Side-chain replacements in a minibinder against plant SSU72

The target was the RNA polymerase II subunit A C-terminal domain phosphatase SSU72 from Mesangiospermae.

Target sequence: MKLRYAMVCSSNQNRSMESHFLLKREGFDVASYGTGQHVKLPGPSIREPNVYDFGTPYKQMFDDLRRKDVELYKRNGILPMLKRNLGVKLAPQRWQDNAADGPFDVVITFEEKVFDLVLEDLHNRNQVLLKPVLVINLEVKDNHEEAAIGGRLALILCQELDATENWEDTIDDIINNFEKQHRRKLLYSISFY

Starting binder sequence: SEEEFRRILEAWIEENYGRTVKNIVDYFPIFLAWAERQGIPYILAQRVASDVYREAKRRGALR

This is the structural model for those sequences.
């Protein structure tokens, strides 16, 4: 039976979308989400971020930022990123607002705060199915270079999970070998639907 | 304290693994239910549960 994957970061723009793109290209059953209150993208300064609501189409963000300052958003990689994103799906989706999309078998988060938010949200739902979900955190800095590395690592990890018949029996070995081979620390936990 | 509660869990998993607890999926709900009754914050309980299970597995204490 094919596993269903969710890639989750804060704004559903960079880390979760790079990994979503890579997994989708490889034929995985994959979705992606953000846990933030809003979608935040870099602006002219740290005090001037571009803020959008979840559900705002990536195309609309692309057109808006190109109109505001095409040279800045080309240079900082945001326009290429948004173009990649709109080829994957219409708009960023909020994890907490899309409970009906599950159940997922595996959730990968890219920062510890998001890992905690996903576990808390799952805990606060009704666990009617009693179906396990494996939640894994792979810490990735939110920049384009690190997201590209993190996306490839997430793909490798998901390929290893897909190759096993029952991850429940082998997850410790998969995690430990991954940490050794790639020199990356993973957190993981089990929740239920 | 976290250290005391970690020690209790370590003893429990070593006694019960292979009998009533067969894998990580059996372990988590039992521990998390106990932790909730003790008033332990959920995220802390999740982290401790994961750490204890991984350490016991690495030591070969679980079958």
């Amino acid at each position: 039976m094919k596993l269903r994957y969710a890639m989750v970061c804060s704004s559903n723009q960079n880390r979760s979308m790079e990994s979503h793109f890579l997994l989708k290209r490889e034929g995985f059953d994959v979705a992606s989400y953000g846990t933030g209150q809003h979608v935040k993208l870099p602006g002219p300064s740290i005090r001037e971020p571009n803020v959008y609501d979840f559900g705002t189409p990536y195309k609309q963000m692309f057109d808006d930022l190109r109109r505001k300052d095409v040279e800045l958003y080309k240079r900082n990689g945001i326009l290429p990123m948004l173009k990649r994103n709109l080829g994957v799906k219409l708009a960023p989706q909020r994890w907490q607002d899309n409970a009906a999309d599950g159940p997922f078998d595996v959730v990968i988060t890219f920062e510890e705060k998001v890992f905690d938010l996903v576990l808390e949200d799952l805990h606060n739902r009704n666990q009617v199915l009693l179906k396990p979900v494996l939640v894994i955190n792979l810490e990735v800095k939110d920049n384009h270079e690190e997201a590209a590395i993190g996306g490839r690592l997430a793909l490798i990890l998901c390929q290893e999970l897909d190759a096993t018949e029952n991850w429940e029996d082998t997850i410790d070995d998969i995690i430990n070998n991954f940490e050794k081979q790639h020199r990356r620390k993973l957190l993981y936990s089990i929740s239920f639907y | 304290s976290e250290e005391e509660f970690r020690r209790i869990l370590e003893a429990w998993i070593e006694e019960n693994y292979g009998r009533t607890v067969k894998n990580i999926v059996d372990y988590f709900p039992i521990f998390l239910a106990w932790a909730e009754r003790q008033g332990i914050p959920y995220i802390l309980a999740q982290r401790v549960a994961s750490d204890v299970y991984r350490e016991a597995k690495r030591r070969g204490a679980l079958r």

Nothing was tested at the bench, so all structures and effects on binding described here are computational predictions.

The first round made the replacement R54M in the binder's third helix, and computed binding went down sharply. The arginine had formed a salt bridge with target E179, hydrogen-bonded to N176 and the backbone of L186, and rested against Y188. Methionine is long but uncharged and cannot donate these bonds, which probably explains why the variant could not be placed reliably on the target.

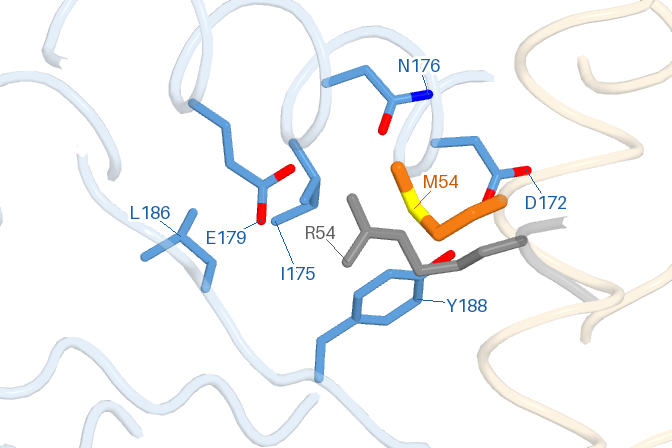
R54M, overlaid on the earlier design's pose, near target N176, E179, L186 and Y188, with the old side chain gray, the new one orange and target residues blue. The close-ups each come from a single predicted structure, whose polar contacts are dashed; the text follows the consensus of the predictions, so the two can differ.

Round two combined I24L, I43L and R54F, and came out behind the baseline, still the starting design. Binder I24, in the second helix, had touched target Y188 and I190, while I43, in the third, had lain against D116, L119 and E120. The variant's predicted pose was uncertain. Phenylalanine cannot supply the polar bonds of R54, but the effects of the three replacements could not be separated.

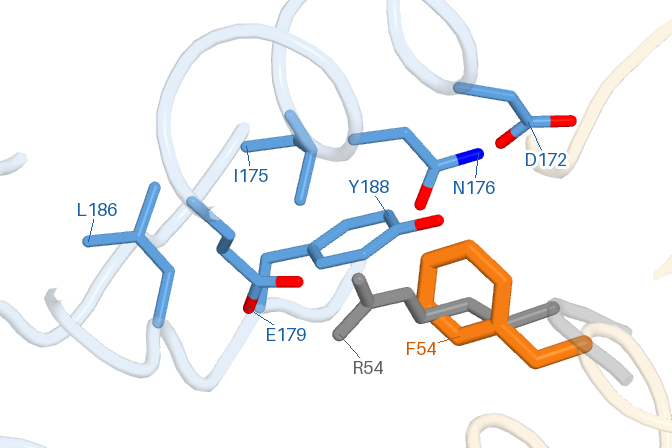
R54F with target D172, N176, E179 and Y188.

P29V, in the second helix, was predicted to be helpful in round three and was carried into a new baseline. Valine kept the proline's contact with target F192. Binder F28 now reached F192 as well, and R54 gained a salt bridge with target D172. Restoring the backbone amide hydrogen that proline lacks may have let the helix settle more favorably.

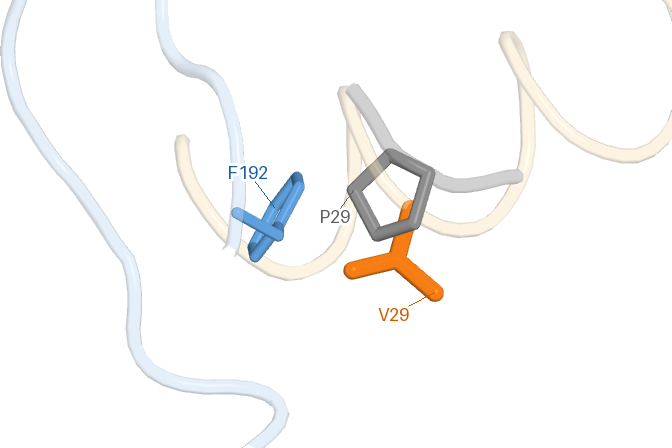
P29V beside target F192.

With R54T in round four, the binder was much less likely to bind, by the model. Threonine only grazed target Y188, giving up the salt bridges to D172 and E179 and the hydrogen bonds to N176 and L186. Added contacts elsewhere, including one from binder I24 to target I171, did not compensate. Together with R54M, this suggested that the site needed both reach and a charged, hydrogen-bonding tip.

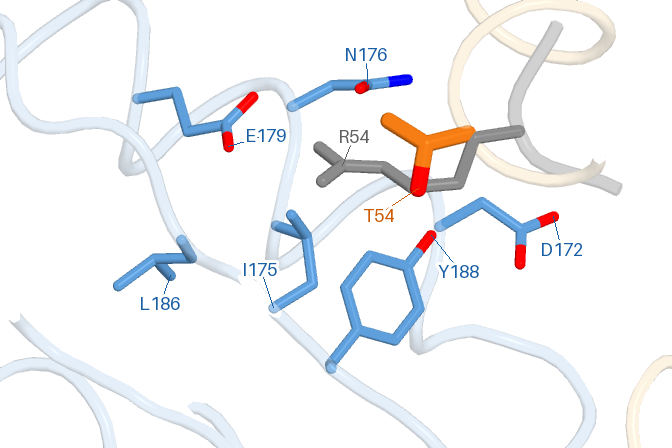
R54T with target D172, N176, E179, L186 and Y188.

Round five tested V25Y in the second helix, which was predicted to be harmless but brought no clear gain and was not kept. Tyrosine retained the valine's contacts with target P132, E168 and F192 and added I190, while binder I24 lost touch with target Y188. There was apparently room for a ring here, but little reward for it.

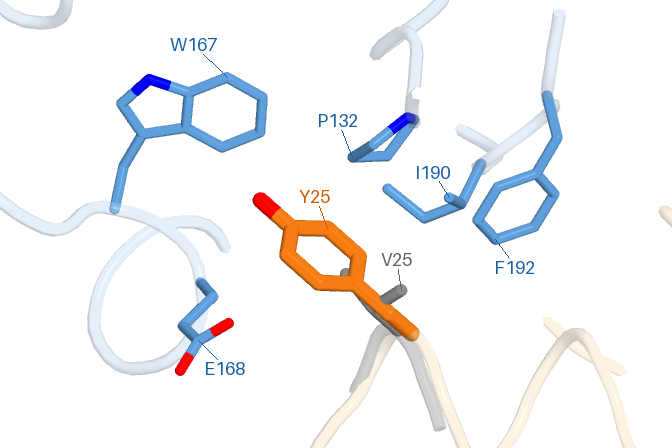
V25Y among target P132, E168, I190 and F192.

In round six, V25I, F28L and Q46R together came out far behind in the prediction. Binder V25 and F28 had shared the hydrophobic surface around target F192. Q46, in the third helix, had touched target L119 and hydrogen-bonded to S189 and the backbone of I190. The variant had no dependable pose, and this round alone could not show which replacement was responsible.

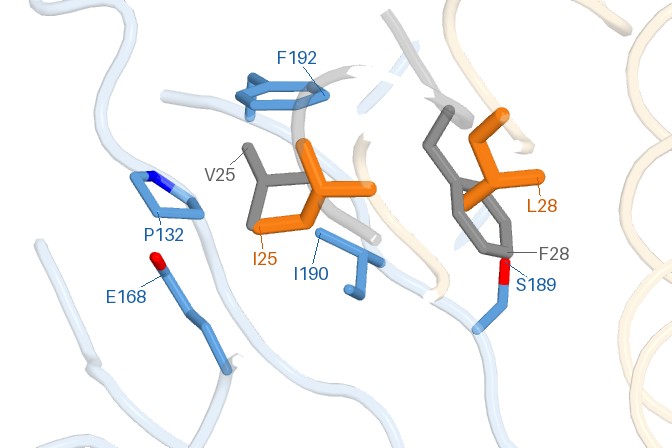
V25I and F28L near target P132, S189, I190 and F192.

F28L was made alone in round seven and was predicted to be very harmful. The phenylalanine had covered target S189, I190 and F192, whereas with leucine the model found no convincing placement for the binder. Hydrophobicity was evidently not enough, and the shorter, branched side chain may have fitted this strand surface poorly. This replacement could by itself account for the preceding result.

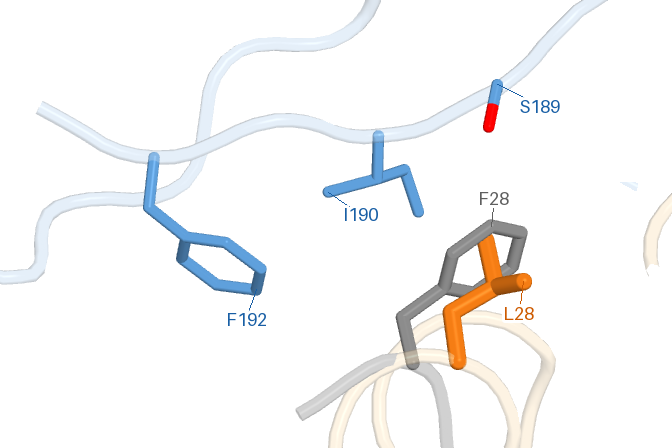
F28L beside target S189, I190 and F192.

Computed binding fell steeply in round eight, which joined D26A, F28K and L44Q. Binder positions 26 and 44 had no lasting target contact before or after. Lysine at 28 hydrogen-bonded to target S189 and touched I190, but did not reach F192. A charge on this hydrophobic patch was a plausible cause, although the other replacements might have affected the binder's own fold.

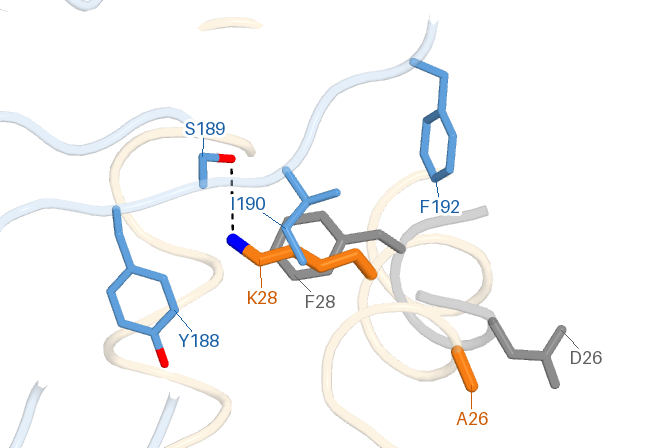
F28K and D26A, with target Y188, S189, I190 and F192.

Round nine introduced Q46K, leaving the design far less likely to bind, by the model, and its pose unresolved. The glutamine amide can both donate and accept hydrogen bonds, which suited target S189 and the backbone of I190. Lysine can only donate, and it would also bring a charge close to target L119, so it was probably a poor match for this site.

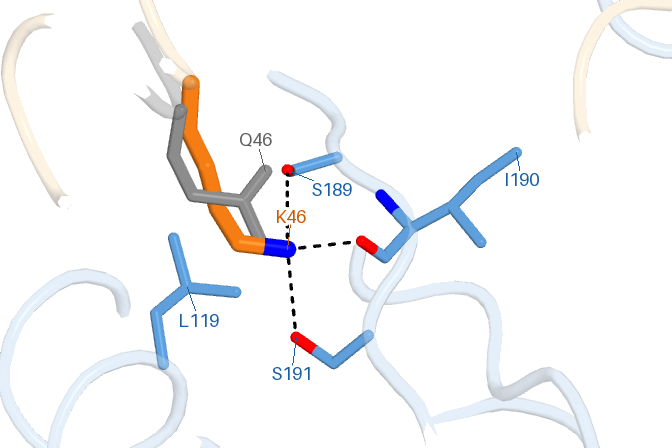
Q46K with target L119, S189, I190 and S191.

Round ten brought together K22P, I24R and A49S, which came out far ahead in the prediction and all entered the baseline. Binder position 24 exchanged its contacts with target E168, Y188 and I190 for a salt bridge with D172. In the third helix, serine at 49 hydrogen-bonded to target S189, where alanine had made no steady contact. Binder Q46 also gained a backbone hydrogen bond to S189, though a few contacts elsewhere were lost. Position 22, in a loop, stayed clear of the target, and proline may have stiffened it. The new polar bonds offered a reasonable explanation, but no replacement could be credited individually.

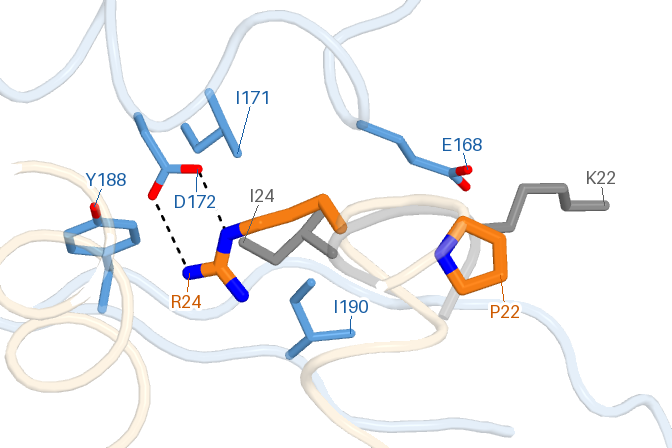
I24R and K22P, with target E168, D172, Y188 and I190.

R47K, in the third helix, lowered computed binding in round eleven. Lysine preserved the salt bridges with target E112 and D116 and touched F115, but lost the arginine's contact with L187. Binder Q46 also lost a hydrogen bond to target S189, and binder V29 left target F192. Charge alone thus seemed insufficient, and the broad guanidinium group may have helped to position the helix.

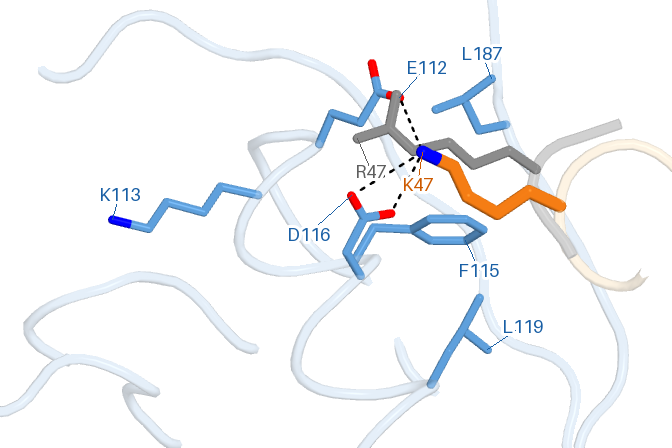
R47K with target E112, F115, D116 and L187.

In round twelve, Y53F in the third helix was predicted to be strongly harmful. Both rings lay against target D172, so the direct contacts did not explain the size of the loss. The tyrosine had hydrogen-bonded to D172 in some earlier models, hinting that its hydroxyl suited this acidic neighbor. Without it, binder F28 lost target F192 and binder R54 lost a hydrogen bond to target Y188.

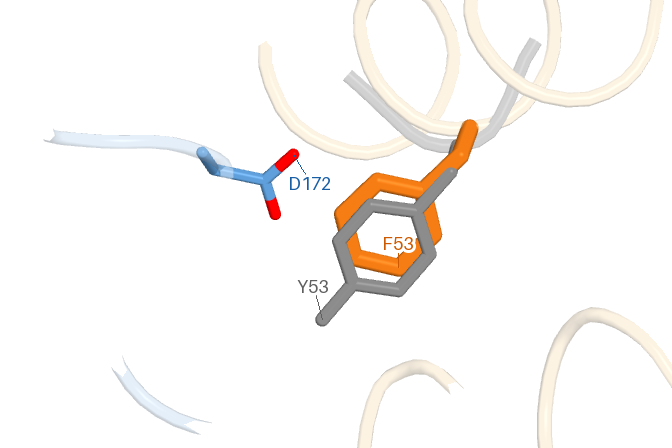
Y53F beside target D172.

Computed binding went up with F28M in round thirteen, and the baseline took on the methionine. It touched target I190 and F192 just as phenylalanine had, while binder R24 gained a contact with I190. Given the result with leucine, a flexible, unbranched nonpolar chain may have followed this surface more closely, though the contacts themselves differed little.

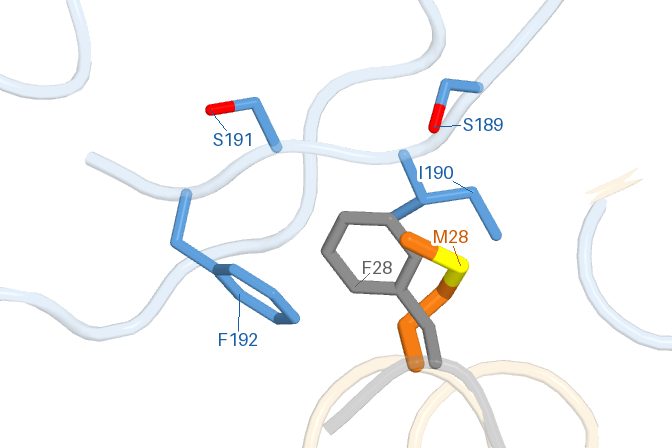
F28M with target S189, I190 and F192.

Round fourteen tried R47M, and the variant came out well behind the baseline in the prediction, by a large margin. Methionine still touched target E112, but the salt bridges with E112 and D116 disappeared, as did the contact with L187. Since lysine had cost less, positive charge appeared to be the main requirement beside this acidic pair.

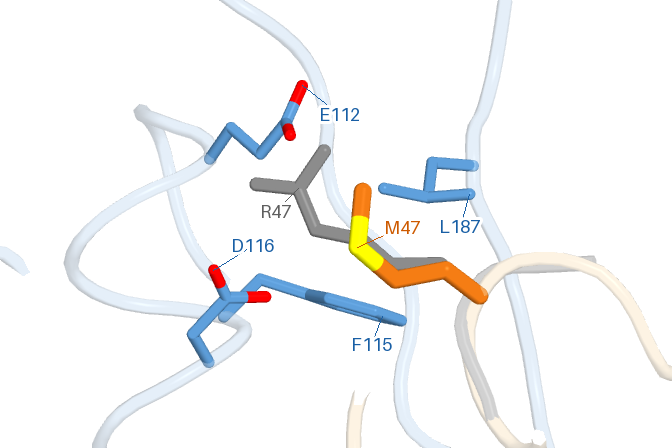
R47M with target E112, F115, D116 and L187.

V25K, Q46L and S50D, combined in round fifteen, made binding much less likely, by the model, and no trustworthy pose emerged. Lysine put a charge where valine had met target P132 and F192, and leucine removed the amide that had bonded to the target's strand. In the third helix, aspartate displaced a hydroxyl that had bonded to the backbone of target Y188. Any of these could have contributed.

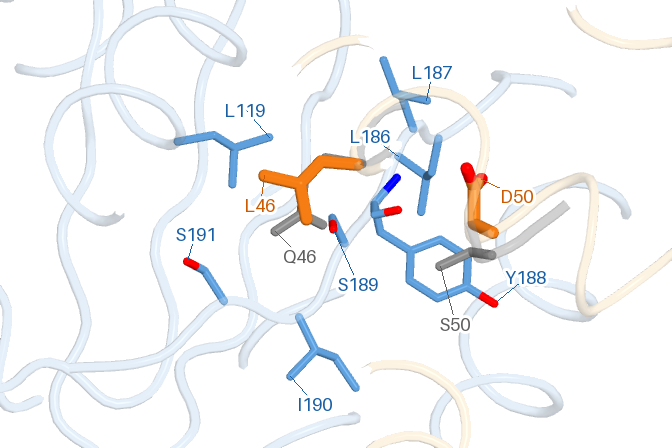
Q46L and S50D near target L119, Y188, S189 and I190.

Round sixteen made M28Y, S50A and D51G, which were jointly predicted to be very harmful. Tyrosine touched target S189 and I190 but missed F192. Alanine stayed against target Y188 without the serine's hydrogen bond, and glycine gave up the salt bridge from binder D51 to target K185, perhaps also loosening the third helix. Binder R54 lost its hold on Y188 too. The share due to each replacement remained unknown.

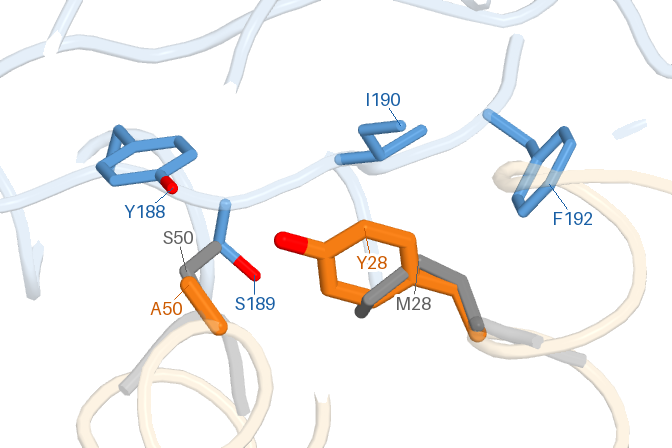
M28Y and S50A with target Y188, S189, I190 and F192.

The best design overall was that of round thirteen, carrying K22P, I24R, F28M, P29V and A49S. Its interface was modelled with confidence, and it was predicted to be far more likely to bind than the starting design.

Final binder sequence: SEEEFRRILEAWIEENYGRTVPNRVDYMVIFLAWAERQGIPYILAQRVSSDVYREAKRRGALR

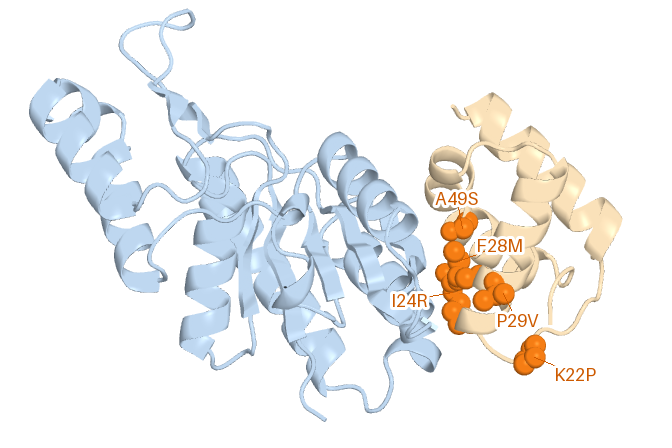
The final complex, with the target pale blue, the binder pale orange and side chains that differ from the start shown as orange spheres.

Against this target, the predictions favored a binder that followed the strand from Y188 to F192 and met the acidic helices beside it with arginines. Binder R47 paired with target E112 and D116, and R54 with E179, N176 and Y188. R24 paired with target D172, although it was only tested in combination. Along the strand, the preferred binder side chains were neutral and polar: glutamine at 46 and, on less direct evidence, serines at 49 and 50. Near target I190 and F192, the model preferred methionine at binder position 28 and valine at 29, while 25 accepted valine or tyrosine. Binder position 53 called for tyrosine beside target D172. The predictions argued against removing the charge at 47 or 54, using lysine at 46 or 47, placing leucine at 28, or dropping the hydroxyl at 53.